The target is a cell division inhibitor from Aureicoccus marinus: MTIYHIESRLYLPISVHEAWDFLSSPANLLKITPSKVKFSMLQPKEEGFYEGQVFVYQLSPLPGFTTRWVSEISTIKPKEYFIDIQLAGPYKLWHHQHQIHPVDEGVEIRDLVHYALPMGLLGKLAQSLFIKKQLLETFRYREDKLKGFFGSLAGHKSHLTIQPLKTNG

The starting binder is a nanobody (VHH): EVQLVESGGGLVQTGDSLRLSCAASGSDVSSDLVAWFRQAPGKQRELVARVMRDGSTKYADFAKVRFTISRDTAKQTVYLQMSSLRPEDTAVYYCAVIFRGQQYWGQGTQVTVSS

Structure prediction before any mutation:
Amino acid sequence: MTIYHIESRLYLPISVHEAWDFLSSPANLLKITPSKVKFSMLQPKEEGFYEGQVFVYQLSPLPGFTTRWVSEISTIKPKEYFIDIQLAGPYKLWHHQHQIHPVDEGVEIRDLVHYALPMGLLGKLAQSLFIKKQLLETFRYREDKLKGFFGSLAGHKSHLTIQPLKTNG
Amino acid sequence: EVQLVESGGGLVQTGDSLRLSCAASGSDVSSDLVAWFRQAPGKQRELVARVMRDGSTKYADFAKVRFTISRDTAKQTVYLQMSSLRPEDTAVYYCAVIFRGQQYWGQGTQVTVSS
């Protein structure tokens, strides 16, 4: 099973408190998610931000394929990080860490994702032709929206990569 | 349409046991996830336990030893067996399911544990 690693680093001229307040709000998460990802809120009682909280999306990981994606907030350490995992959806594995690190005059927003695709060779082909590109576009959109809301921190360069994770065998 | 009704709450003493039930209606309900949450006054809702279609479970730390989630497919009912209850377990307990990508909640049942 090939595991892929997404690493995104983005620098914003805001406090840790401001970053946490923004990222820990489901309404704000919608603002930084591309329009082709549908965020379903089933009832108004989806208030707060808590471990075990579930979000339902509609995704198009391949051209012509639309599927539902169910994620759970598995871990919350306030003002430091939270983790979401896939409970049901198109990936074989999905583990996303949202981290906030203080830096001089701002914060680093770090996203670390580990994911795996089903279907062996077909999964590897879909990765190289479609899925990697779609994920890069999603995280670039997220970066652009965050910079739009908060500005950019001078003297820092953002970073975004998707690479297979090497296994020592 | 899936509807959930919790029952089995009430006033109990410290150390007591209680079994909560969540009856699902809408027939032929096959769920990806079934969970119990609780919410005490002035606090955030928190996971108590969940079970997935494949049988895998997750329990909150406070529930790992004292509570057990189970499912009776013949009755379309999910249970939360609670033992060694403490005053800090006082809360409204909610049943939730994910079915066909939709999330459904019950109305909640009050559990009150007196000293």
């Amino acid at each position: 099973m090939t595991i892929y690693h997404i690493e995104s680093r983005l620098y914003l001229p805001i406090s840790v408190h401001e970053a946490w307040d923004f990222l820990s709000s489901p309404a704000n998460l919608l603002k930084i998610t591309p329009s082709k990802v549908k965020f379903s809120m089933l009832q108004p009682k989806e208030e707060g931000f808590y471990e075990g909280q579930v979000f339902v999306y509609q995704l198009s990981p391949l051209p012509g394929f639309t599927t539902r994606w169910v994620s759970e907030i598995s871990t919350i350490k306030p003002k430091e990080y939270f983790i979401d995992i896939q409970l049901a959806g198109p990936y074989k594995l999905w583990h996303h860490q949202h981290q906030i690190h203080p830096v001089d005059e701002g914060v680093e927003i770090r996203d670390l994702v580990h994911y795996a695709l089903p279907m062996g060779l077909l999964g590897k082909l879909a990765q190289s032709l479609f899925i990697k590109k779609q994920l890069l576009e999603t995280f670039r959109y997220r970066e652009d929206k965050l910079k739009g809301f908060f500005g950019s921190l001078a003297g820092h360069k953002s970073h975004l990569t998707i690479q297979p994770l090497k296994t020592n065998g | 349409e899936v509807q959930l009704v919790e029952s089995g709450g009430g006033l109990v003493q410290t150390g007591d046991s209680l079994r909560l039930s969540c009856a699902a209606s809408g027939s032929d309900v096959s769920s990806d996830l079934v969970a119990w949450f609780r919410q005490a006054p002035g606090k955030q809702r928190e996971l108590v336990a969940r079970v997935m279609r494949d049988g895998s479970t997750k329990y909150a730390d406070f529930a790992k030893v004292r509570f057990t989630i189970s499912r009776d497919t013949a009755k379309q009912t999910v249970y939360l067996q609670m033992s060694s209850l403490r005053p800090e377990d006082t809360a409204v307990y909610y049943c939730a399911v994910i079915f066909r990508g939709q999330q459904y909640w019950g109305q909640g049942t009050q559990v009150t544990v007196s000293s």

The site lies across the target's strands, taking in Gln43, Gly52, Val54, Val56, Arg68, Val70, Glu72, Ser74 and Ile85 through Ala88, along with the loop residues Gly48 through Glu51 and Gly89. Residues are numbered sequentially along each chain, not by an antibody scheme. All structures and binding changes here are computed predictions, not experimental observations. Each mutant is compared with the template, meaning the best design so far.

Q: Is the Gln103 to Leu mutant, in the binder's CDR3, predicted to be a stronger or weaker binder than the starting design?

A: Stronger. The starting nanobody cannot be placed reliably on the target, whereas the mutant settles with Leu103 against the target's Val54. A nonpolar side chain probably suits this valine better than a polar amide, which costs more to pull out of water. This mutant becomes the template.

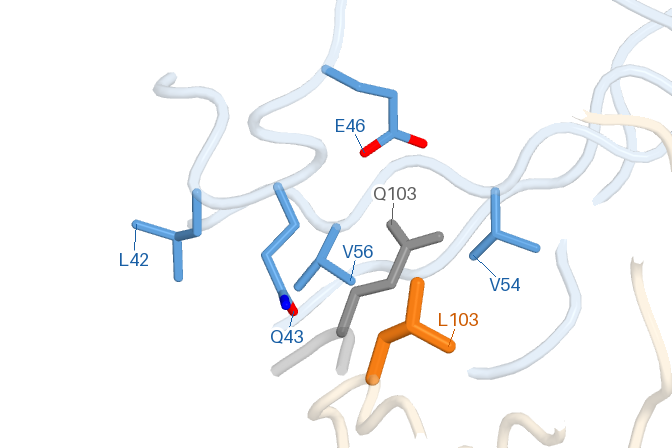
Gln103 to Leu, with the old side chain in gray, the new one in orange, and target residues including Gln43, Val54 and Val56 in blue. Dashes in these pictures mark polar contacts in a single prediction; the text follows the consensus of the predictions, so the two can differ.

Q: Is the Lys58 to Gln mutant, in CDR2, predicted to bind the target more strongly?

A: No, it is predicted to bind far more weakly. Lys58 rests against the target's Ser74 and hydrogen bonds to its backbone; with glutamine, no dependable binding arrangement emerges. Glutamine can also donate a hydrogen bond, but it may lack the reach or charge needed here.

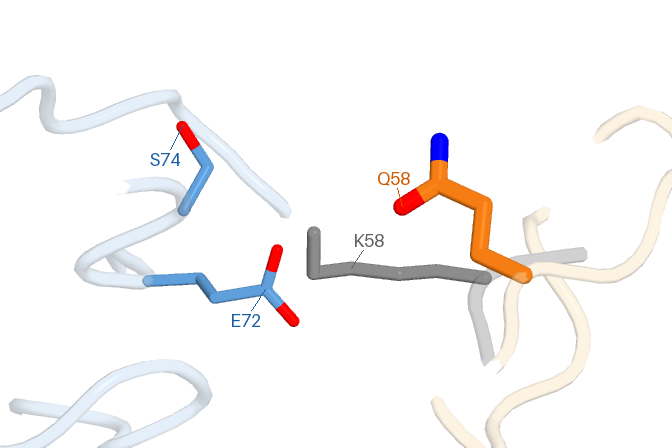
Lys58 to Gln, overlaid on the template's pose beside the target's Glu72 and Ser74.

Q: Can Leu103 be changed to Phe without losing predicted binding?

A: No, binding likely drops. The ring keeps leucine's contact with the target's Val54 and also reaches Val56. Elsewhere, the backbone of the binder's Arg100 gains a hydrogen bond to the target's Arg68, while the binder's Leu33 loses touch with the target's Leu87. The bulkier ring may shift the nanobody at a cost that the new contacts do not repay. Leu103 stays.

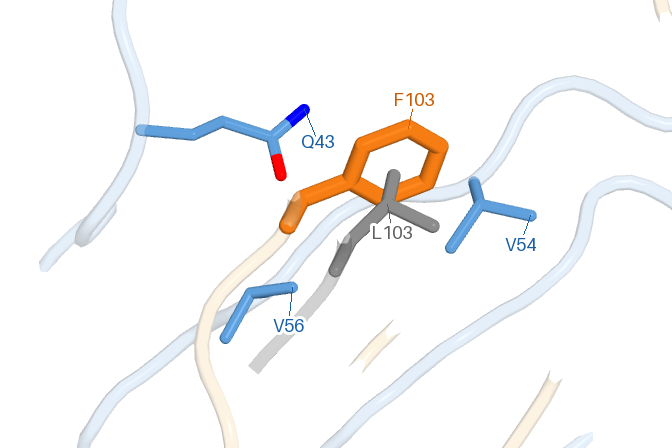
Leu103 to Phe, with the target's Gln43, Val54 and Val56.

Q: Is the Ile98 to Gln mutant, in CDR3, modelled as worse at binding than the template?

A: Yes, far worse. Ile98 lies against the target's Val70, and the mutant has no well-defined position on the target. The likely trouble is that an amide replaces a branched hydrocarbon next to a side chain that offers it no hydrogen bond.

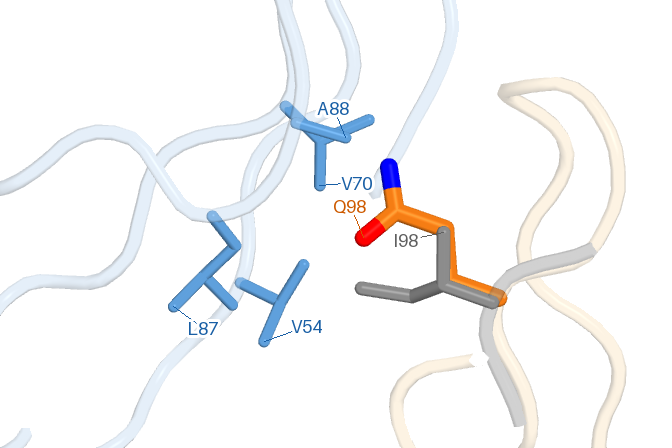
Ile98 to Gln, overlaid on the template's pose near the target's Val54, Val70, Leu87 and Ala88.

Q: Is the Leu103 to Asn mutant expected to be a stronger or weaker binder than the template?

A: Much weaker. Leucine covers the target's Val54, but with the short, polar asparagine the placement of the whole nanobody becomes uncertain. This echoes the original glutamine and supports the idea that position 103 needs a nonpolar side chain.

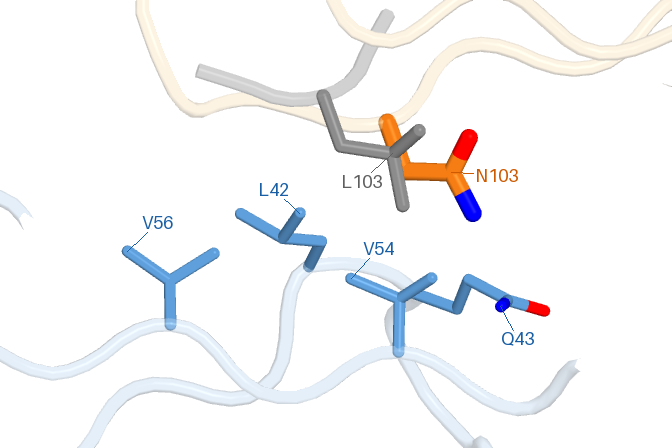
Leu103 to Asn, with the target's Leu42, Gln43, Val54 and Val56.

Q: Does the Gly101 to Phe substitution, in CDR3, strengthen predicted binding?

A: Yes, it appears to. Gly101 has no side chain and meets the target through a backbone hydrogen bond to Arg68. Phenylalanine lays its ring against the target's Arg68, Val70 and Ala88. Aromatic rings sit well beside both arginine and small nonpolar side chains, so the gain plausibly comes from covering this patch. The template now carries Phe101 and Leu103.

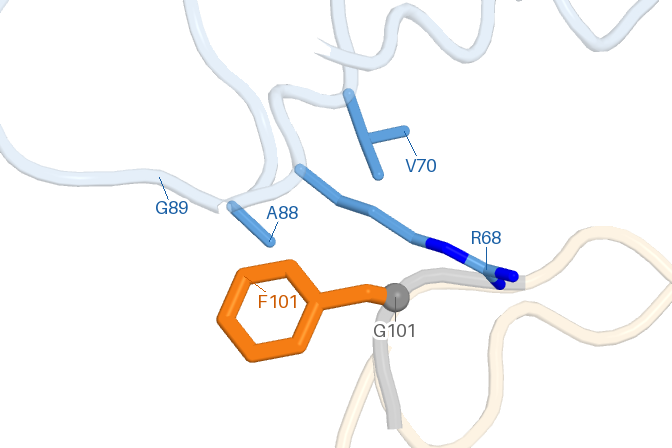
Gly101 to Phe, with the target's Arg68, Val70, Ala88 and Gly89.

Q: Can Arg50, in CDR2, be changed to Asn at no expected cost to binding?

A: No, predicted binding drops sharply. Arg50 forms a salt bridge with the target's Glu72, and the mutant finds no convincing fit. Asparagine is neutral and much shorter, so it presumably cannot replace that pairing of opposite charges.

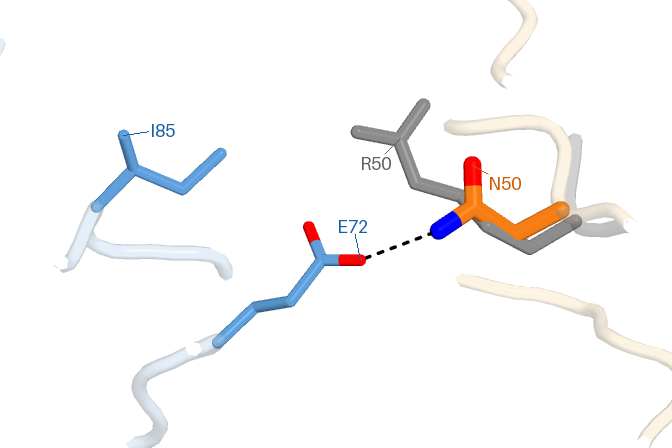
Arg50 to Asn, with the target's Glu72 and Ile85.

Q: Is the Arg50 to Thr mutant computed to be worse at binding than the template?

A: Yes, much worse. The charge that pairs with the target's Glu72 is gone, and the complex is no longer modelled reliably. A hydroxyl can hydrogen bond to a carboxylate, but threonine probably holds it too close to the binder's backbone to help.

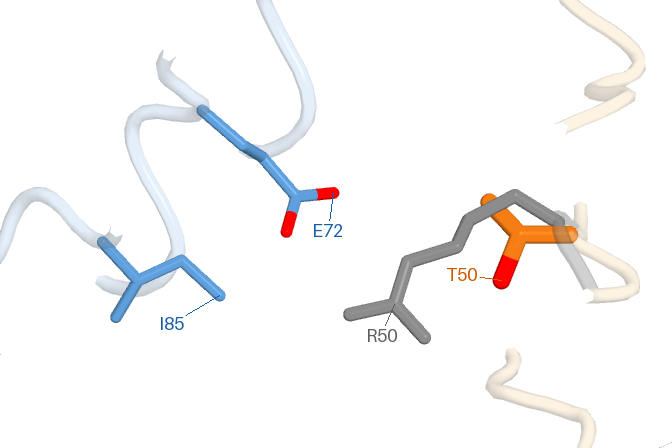
Arg50 to Thr, overlaid on the template's pose beside the target's Glu72 and Ile85.

Q: Does Arg50 to Phe give a stronger or weaker predicted binder?

A: A far weaker one. The template's salt bridge to the target's Glu72 cannot form, and no settled pose results. Phenylalanine restores much of arginine's bulk but offers an acid no charged partner, which suggests that filling the space is not enough.

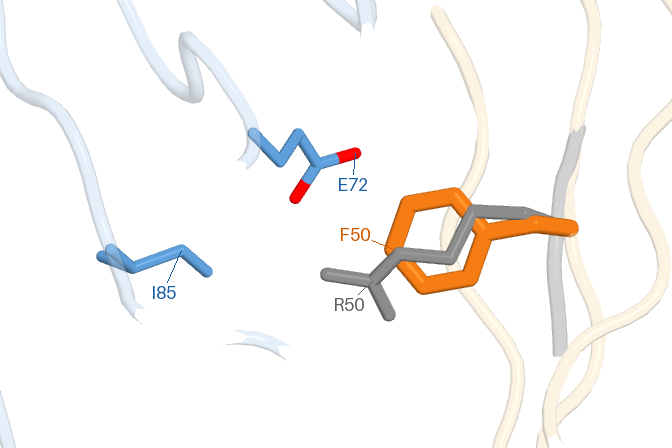
Arg50 to Phe, set on the template's pose with the target's Glu72 and Ile85.

Q: Is the Leu103 to Arg mutant predicted to bind the target more strongly?

A: No, it appears to bind far more weakly. In the current template, Leu103 touches the target's Val54 while its backbone hydrogen bonds to the target's Gln43. With arginine, the nanobody has no clear resting place. A charged group seems as ill suited to this nonpolar spot as the two amides.

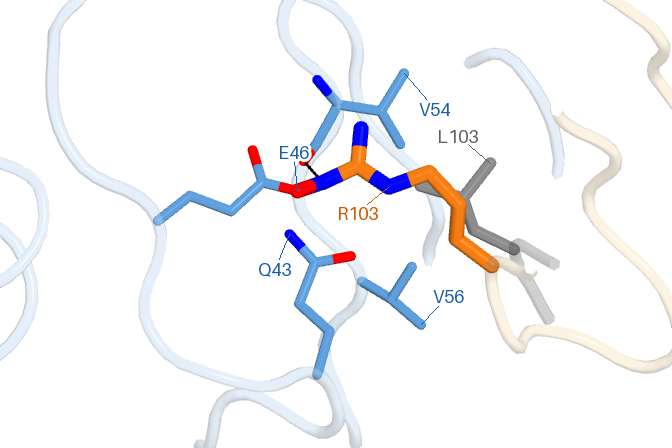
Leu103 to Arg, with the target's Gln43, Glu46, Val54 and Val56.

Q: Can Arg50 be changed to Tyr while preserving modelled binding?

A: No, binding is expected to fall steeply. Tyrosine combines length with a hydrogen bond donor, yet it too leaves the pose unresolved. Asn, Thr, Phe and Tyr differ widely in size and polarity but all lack a positive charge, which points to the salt bridge with the target's Glu72 as the important feature. Arg50 stays.

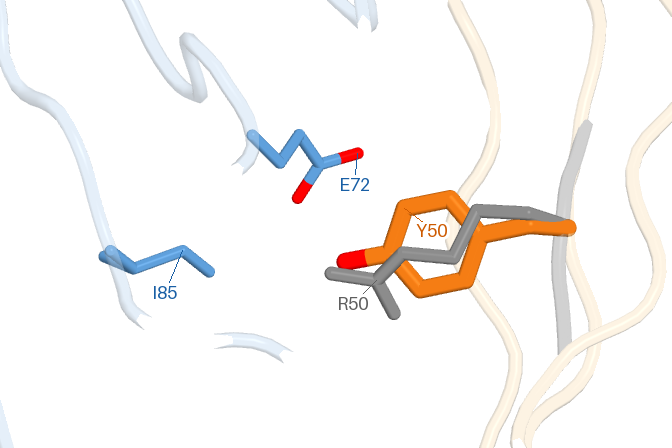
Arg50 to Tyr, overlaid on the template's pose near the target's Glu72 and Ile85.

Q: Is the Leu33 to Tyr mutant, in CDR1, predicted to be worse at binding than the template?

A: No, it is predicted to be far better. Both side chains lie against the target's Leu87, and tyrosine gains no new partner, so the contacts do not explain the size of the gain. Its flat ring may simply cover the leucine more snugly. Tyr33 joins Phe101 and Leu103 in the template.

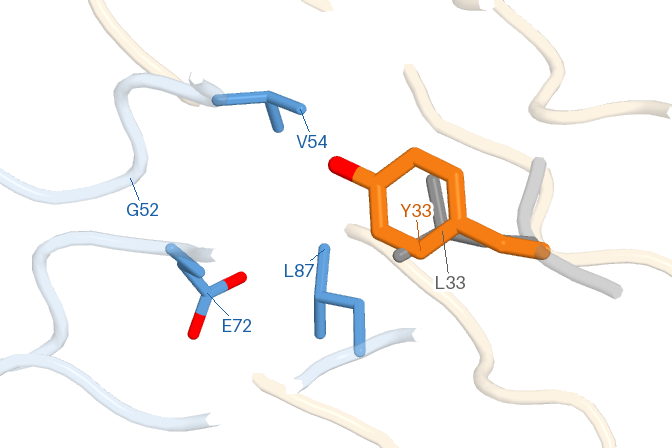
Leu33 to Tyr, with the target's Gly52, Val54, Glu72 and Leu87.

Q: Is the Lys58 to Thr mutant modelled as a stronger or weaker binder than the template?

A: Weaker. Lysine's packing and hydrogen bond at the target's Ser74 disappear, and threonine makes no lasting contact of its own. As with glutamine, a shorter, neutral side chain seems unable to do lysine's job. The penalty is milder this time, but the templates differ, so the two substitutions cannot be ranked directly.

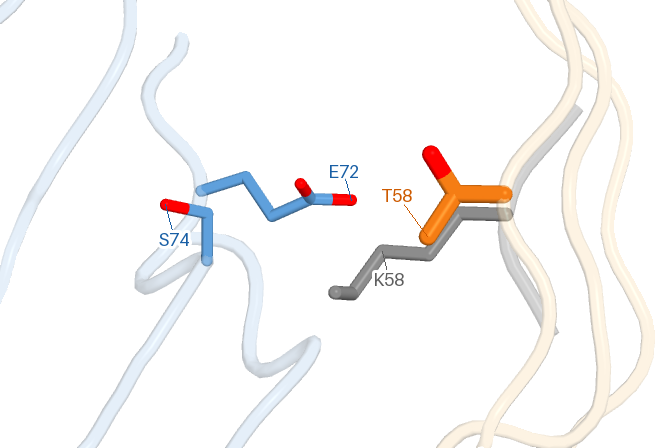
Lys58 to Thr, with the target's Glu72 and Ser74.

Q: Is the Ile98 to Gly mutant expected to bind the target more strongly?

A: No, predicted binding is far weaker. Ile98 spans the target's Val70 and Leu87 in this template, and glycine holds on to neither. The binder's Phe101 also changes: it picks up the target's Gly89 but loses Val70 and its own backbone hydrogen bond to Arg68. Isoleucine therefore seems both to cover nonpolar surface and to steady CDR3.

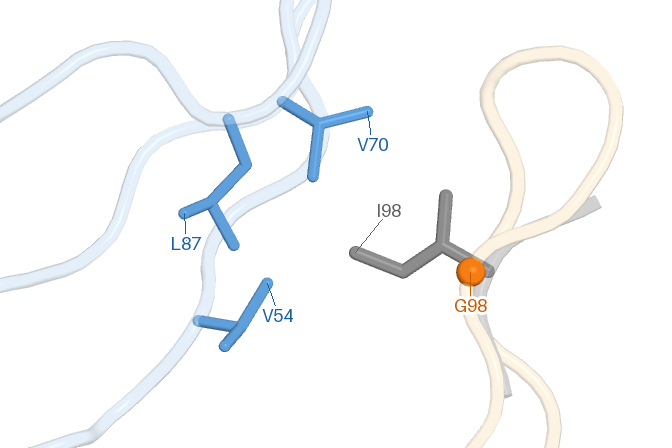
Ile98 to Gly, with the target's Val54, Val70 and Leu87.

Q: Can Tyr33 be changed to Ala without sacrificing predicted binding?

A: No, binding likely drops. Tyrosine reaches the target's Leu87, whereas alanine makes no persistent contact, probably because it is too short. The binder's Asp32 gains a contact with the target's Ala88, but the backbone of Phe101 loses its hydrogen bond to the target's Arg68. Tyr33 stays.

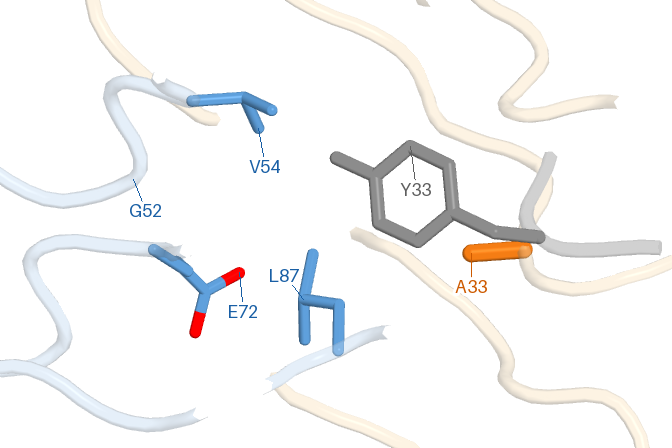
Tyr33 to Ala, with the target's Gly52, Val54, Glu72 and Leu87.

Q: Is the Gln102 to Phe mutant, in CDR3, computed to be worse at binding than the template?

A: No, they are comparable. Gln102 hydrogen bonds to the target's Arg68, while phenylalanine instead leans on the target's Gln43. One interaction appears roughly to offset the other, and the template keeps Gln102.

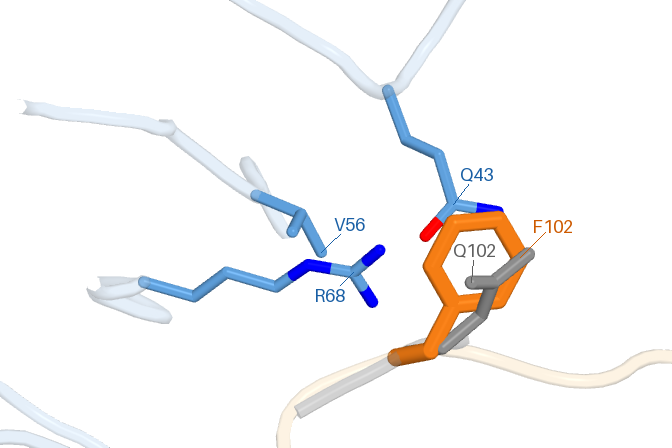
Gln102 to Phe, with the target's Gln43, Val56 and Arg68.

The best design overall combines Leu33 to Tyr, Gly101 to Phe and Gln103 to Leu. It has a confidently modelled interface and is predicted to bind far better than the starting nanobody.

Its sequence is: EVQLVESGGGLVQTGDSLRLSCAASGSDVSSDYVAWFRQAPGKQRELVARVMRDGSTKYADFAKVRFTISRDTAKQTVYLQMSSLRPEDTAVYYCAVIFRFQLYWGQGTQVTVSS

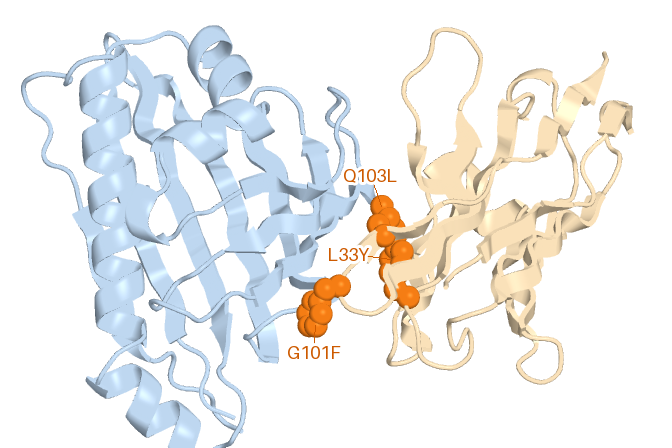
The whole final complex, with the target in pale blue, the binder in pale orange, and the substituted Tyr33, Phe101 and Leu103 as orange spheres.

The predictions favor a binder that covers the nonpolar side chains on the target's strands: Leu103 on Val54, Ile98 across Val70 and Leu87, Tyr33 on Leu87, and Phe101 over Val70, Ala88 and the neighboring Arg68. They also favor two long, positive side chains in CDR2, Arg50 for the target's Glu72 and Lys58 for the backbone of its Ser74. Binder position 102 is more forgiving, accepting either glutamine or phenylalanine.

The binder's framework makes contacts too, although no mutant tests their worth. Phe37 meets the target's Tyr50 and Gly52, Leu47 meets its Gly52, and Gln44 lies against its Gly48 and Tyr50 while hydrogen bonding to the backbone of its Phe49.

The substitutions to avoid, by these predictions, are polar ones at binder positions 98 and 103, neutral ones at 50 and 58, and very small ones at 33, 98 and 101. Bulk has to suit the spot: an aromatic ring is favored at 33 and 101, but at 103 leucine fares better than phenylalanine.